Interviewer: The target is a NIPSNAP protein from Prolixibacteraceae, possibly a single domain of it: MNLNMRKFLFAFTLVLAFCLTSQAQEDHKASKFENVSYHNIVKIDFKPGTYSRVQEIMKIYMAAGESAGVKGPEVYWLMTGDYDVMFVWTMEGGTADLEWDWSPDDIKWWKALVDNLGSEDKAKELRKEWGSFILKATNEIARKQLN

The starting binder is a nanobody, numbered sequentially along its chain: QVQLVESGGGLVQAGDSLRLSCAASGRTFRNSVDGWFRQALGKEREFVAVILSFLGFEYYTDSVKGRFTISRDNAKNTVYLQMNSLKPEDTAVYYCARPLFFNIDINDLEKYFEYWGQGTQVTVSS

Designer: All structures and effects discussed here are computed, and none comes from an experiment.

Interviewer: The first trial combines N31L in CDR1 with N103E and F113M in CDR3. What do the old residues touch?

Designer: N31 hydrogen-bonds to the target's N139. N103 lies against target T138 and bonds to the backbone of N139, while F113 has no lasting contact. The combination is predicted to be severely damaging, and no reliable binding arrangement emerges. Disturbing polar contacts along that target strand may be responsible, but no single substitution can be blamed.

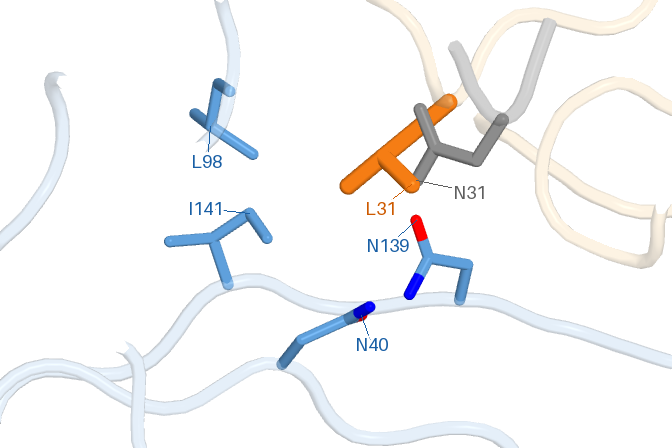
N31L near target N40, L98, N139 and I141, with the old side chain gray, the new one orange and target residues blue. The close-ups each come from a single predicted structure, whose polar contacts are dashed; the discussion ignores those that don't recur across predictions.

Interviewer: What about F57L, in CDR2?

Designer: F57 rests on I134 in a target loop. The substitution comes out ahead in the prediction and becomes the incumbent. Leucine meets target K128, G131 and S132 instead, and neighbouring binder L55 reaches G131, although binder R30, N31 and S53 lose hydrogen bonds. A smaller, still hydrophobic side chain may settle more easily against the end of this helix.

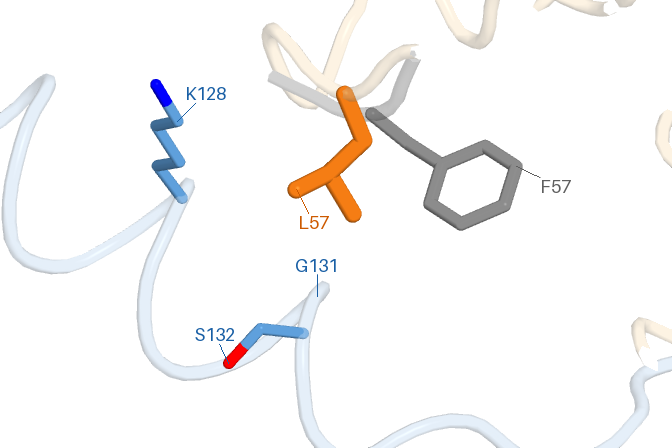
F57L with target K128, G131 and S132, the old binder laid onto the new pose.

Interviewer: And P99R, in CDR3?

Designer: The proline has no stable contact with the target. Replacing it is predicted to be highly advantageous, so it is carried forward. Arginine makes no stable contact either, but the pose shifts. Binder N31 now hydrogen-bonds to target N40 and N139, while L57 leaves target K128. Since proline restricts the backbone, I infer that CDR3 may be freed to sit differently.

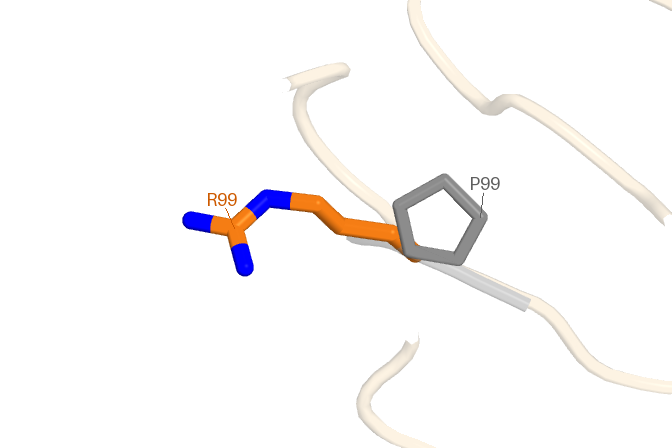
P99R, with no target residue close enough to draw.

Interviewer: What happens with L52N, in CDR2?

Designer: L52 also lacks a consistent partner on the target. This trial comes out behind in the prediction and is dropped. Asparagine finds no partner, and nearby contacts rearrange: binder L55 trades target V42 for A137, and L57 loses target I134. The leucine may support the loop's shape in a way a polar residue cannot.

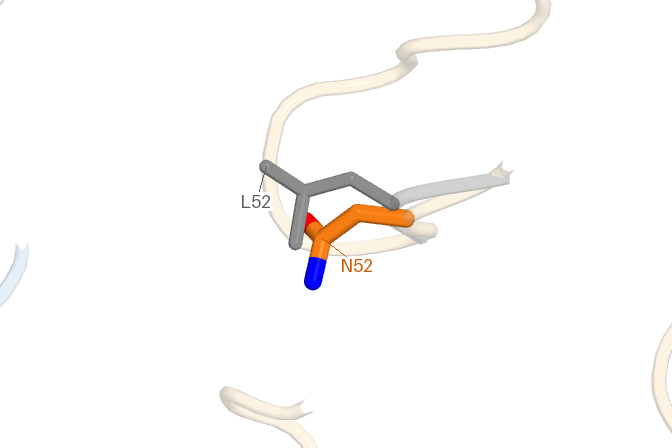
L52N, with no target residue near enough to show.

Interviewer: Staying in CDR2, how does Y59I fare?

Designer: Y59 only grazes the target's K47. Isoleucine is predicted to be tolerated, leaving the incumbent in place. Even that faint contact disappears, which suggests the tyrosine contributes little here.

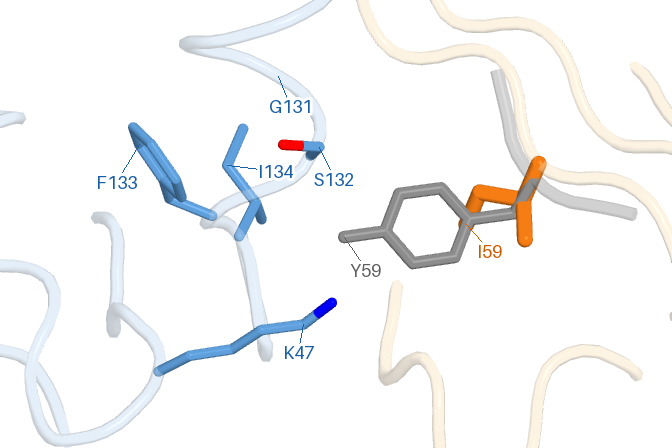
Y59I with target K47, G131, S132, F133 and I134.

Interviewer: Next come L55A and G56F in CDR2, with F101L in CDR3.

Designer: L55 nestles among the target's V42, I44, W130 and I134. G56 brushes target R127, K128 and G131, and F101 covers target L98, N139 and I141. The set falls far behind in the prediction and is discarded.

Alanine leaves the hydrophobic patch and just skims R127, while L101 loses L98. The new F56 reaches target W102, W110, K124 and R127, but binder F54 comes off target W89. Added bulk at 56 apparently cannot make up for the lost hydrophobic contacts, and may itself displace the loop. The individual effects remain unresolved.

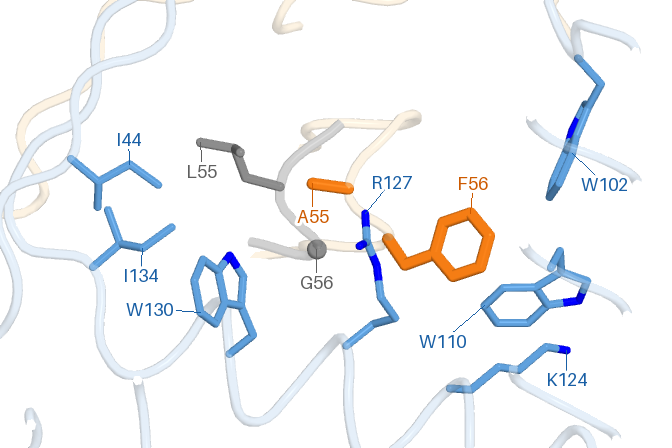
L55A and G56F with target I44, W102, W110, K124, R127, W130 and I134.

Interviewer: What does F29L do in CDR1?

Designer: F29 leans on L98 in a target helix. The prediction is essentially level, so the incumbent stays. Leucine keeps that contact, and binder R30 gains a backbone hydrogen bond to L98. An aromatic ring seems unnecessary here.

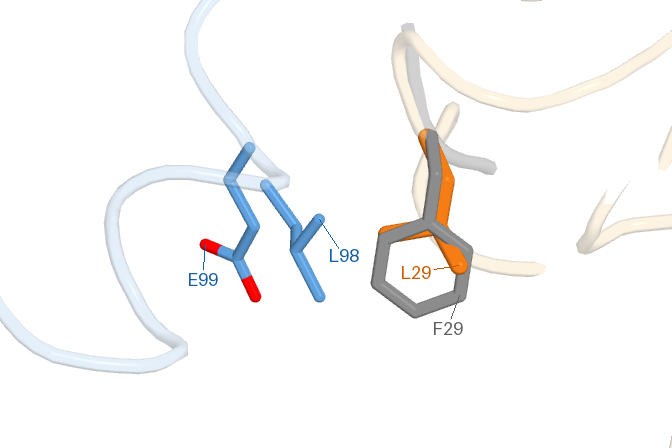
F29L beside target L98 and E99.

Interviewer: Now take N31L together with S53E in CDR2 and L109P in CDR3.

Designer: In the incumbent, N31 hydrogen-bonds to target N40 and N139, S53 has a backbone hydrogen bond with target R127, and L109 has no persistent contact. The trio is predicted to be advantageous, and all three enter the incumbent.

L31 rests against N40 without the hydrogen bonds, E53 keeps the bond to R127, and P109 stays off the target. Glutamate might suit the positive charge around R127, though no salt bridge appears, and proline might stiffen CDR3. I cannot assign the credit, but N31L, also part of the first trial, is evidently acceptable in this setting.

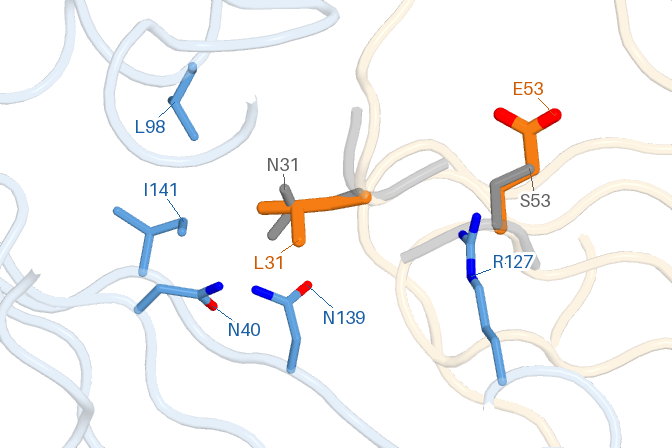
N31L and S53E with target N40, L98, R127, N139 and I141.

Interviewer: How about D105E, in CDR3?

Designer: D105 sits against K136 on a target strand. The longer acid is predicted to be tolerated and is not adopted. It still meets K136, and binder L55 picks up target W130. Either acid probably suits the neighbouring lysine.

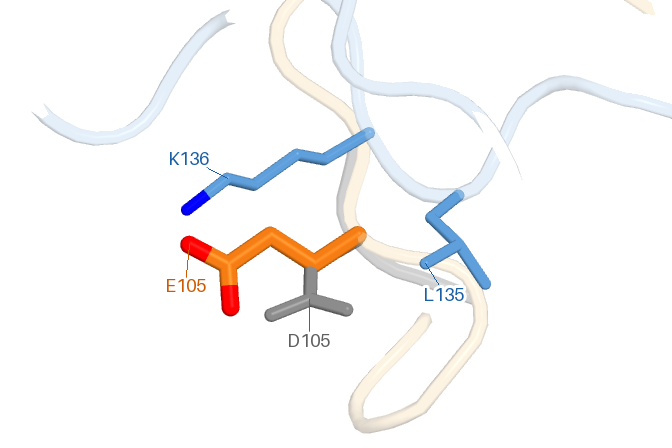
D105E with target L135 and K136.

Interviewer: And F113M on its own?

Designer: F113 has no regular contact with the target. The trial comes out even in the prediction, and phenylalanine stays. Methionine makes no regular contact either, although binder I104 regains a contact with target A137. This makes N103E the leading suspect in the first trial, but it is never tried alone and the background has changed.

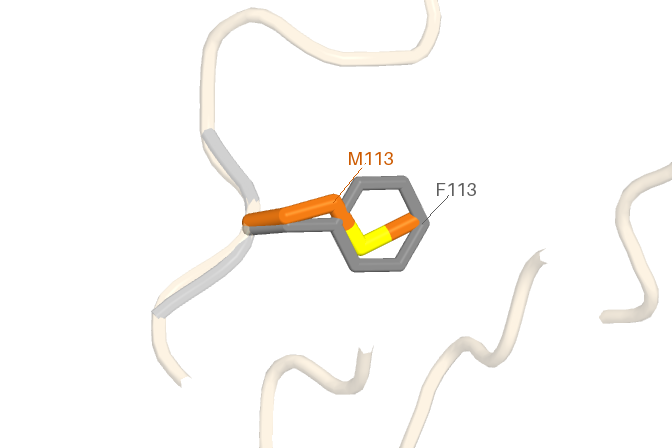
F113M, with no target residue within drawing range.

Interviewer: Back in CDR1, what about F29V?

Designer: The incumbent still has F29 against target L98. Valine is predicted to be tolerated, without displacing it. The short side chain no longer holds L98, and binder L57 loses target I134 while N103 gains target T138. Taken with F29L, this suggests that position 29's contact with L98 is dispensable.

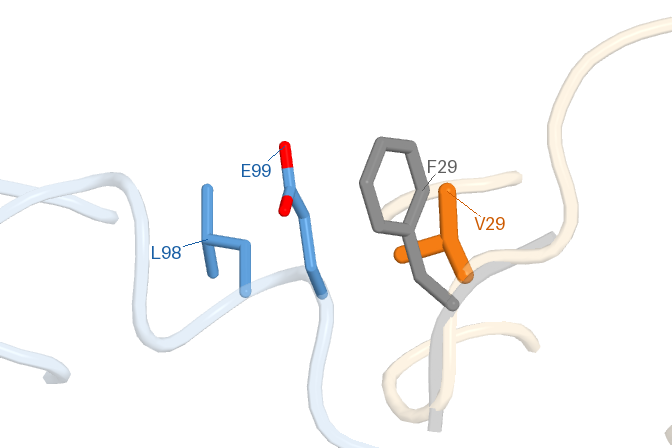
F29V near target L98 and E99.

Interviewer: What happens with I104Y, in CDR3?

Designer: I104 forms a backbone-to-backbone hydrogen bond with target A137. The prediction shows no real change, so isoleucine remains. Tyrosine preserves the bond, while binder L31 gains target N139 and L55 loses target V42. A main-chain bond can plausibly accommodate quite different side chains.

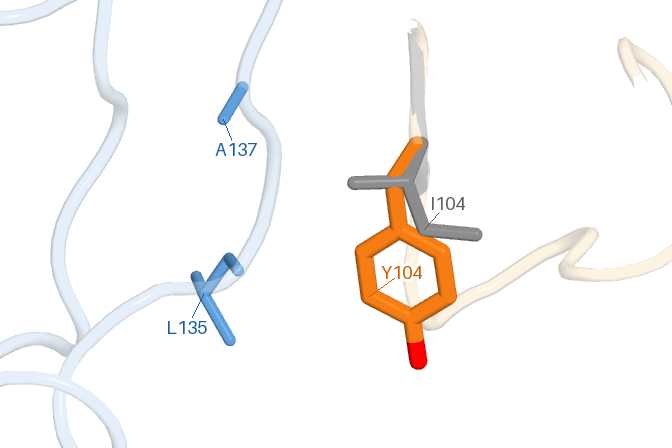
I104Y with target L135 and A137.

Interviewer: And I104F?

Designer: It starts from the same isoleucine, bonded to target A137. It too finishes level in the prediction and is not kept. The bond survives, L31 and L55 change as before, and binder Y59 gains hydrogen bonds to the target backbone at S132 and I134. Neither ring seems to offer a net benefit, with or without a hydroxyl.

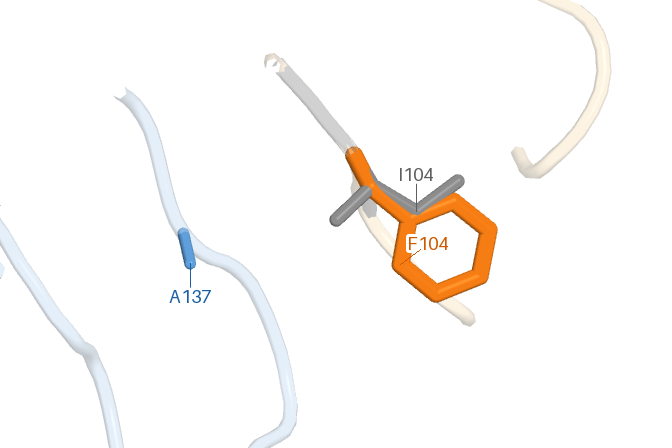
I104F beside target A137.

Interviewer: What about R30P, F54L and F102S, one in each CDR?

Designer: R30 forms a salt bridge with the target's D106, and F54 lies on target W89. F102 spans target V42, A137, T138 and N139, with a main-chain hydrogen bond to N139. Together the substitutions are predicted to be very damaging, and they are set aside. No dependable pose remains from which to read contacts. Losing a charge pair and both aromatic rings is a plausible cause, though their shares are unknown.

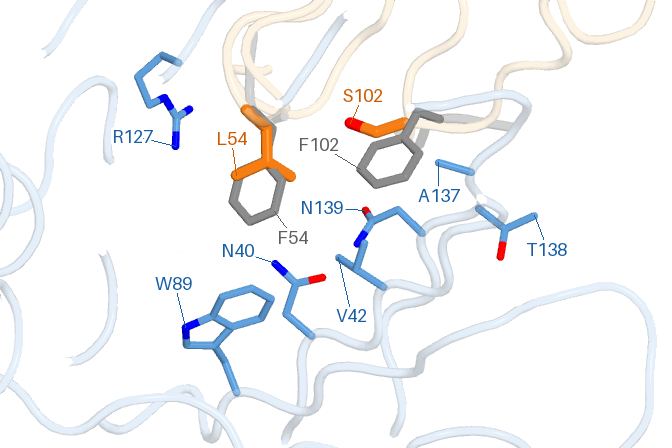
F102S and F54L with target N40, V42, W89, R127, A137, T138 and N139.

Interviewer: And L57F, R99P and P109L, which restore starting residues?

Designer: L57 touches target I134, while R99 and P109 have no stable contact. This set comes out far behind in the prediction, so the incumbent stands. F57 still meets I134, and the other two remain off the target. Binder N103 gains contacts with target T138 and N139, but L31 loses target N40, L55 loses V42 and F101 loses N139. The result fits the earlier gains from F57L and P99R, without isolating position 109.

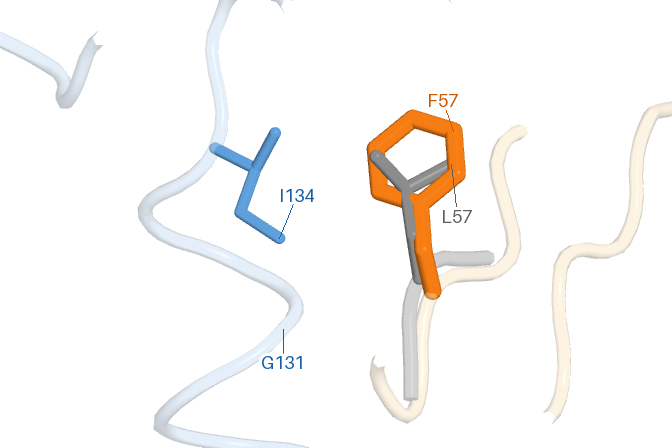
L57F with target G131 and I134.

Interviewer: Which design is best overall?

Designer: The one carrying N31L, S53E, F57L, P99R and L109P. It comes out far ahead of the start in the prediction, with a confidently modelled interface: QVQLVESGGGLVQAGDSLRLSCAASGRTFRLSVDGWFRQALGKEREFVAVILEFLGLEYYTDSVKGRFTISRDNAKNTVYLQMNSLKPEDTAVYYCARRLFFNIDINDPEKYFEYWGQGTQVTVSS

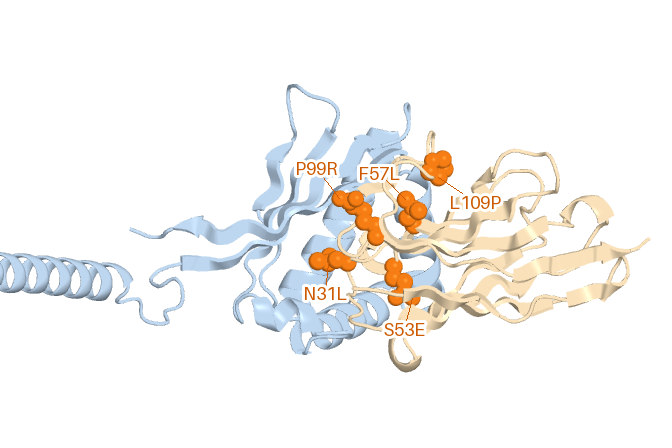
The final complex, with the target pale blue, the binder pale orange and side chains that differ from the start as orange spheres.

Interviewer: So what does this target want from a binder?

Designer: The predictions favor a CDR3 that runs along the target strand from L135 to N139, making backbone hydrogen bonds through binder positions 102, 104 and 106. Position 104 accepts isoleucine or an aromatic, and 105 takes either acid beside target K136.

They also favor hydrophobic cover: binder F54 on target W89, L55 on V42, I44 and I134, F101 on L98, N139 and I141, and F102 on V42 and the strand. Leucine is preferred to phenylalanine at 57. The best design also keeps binder R27 and R30 paired with target E99 and D106, and framework N74 bonded to target D101, though none is probed alone.

Away from direct contact, the predictions favor arginine over proline at binder position 99 and leucine over asparagine at 52, while 29, 59 and 113 appear permissive. They argue against shrinking several hydrophobic anchors at once, and advise caution with bulk at 56, proline at 30 and glutamate at 103, each seen only within a damaging combination.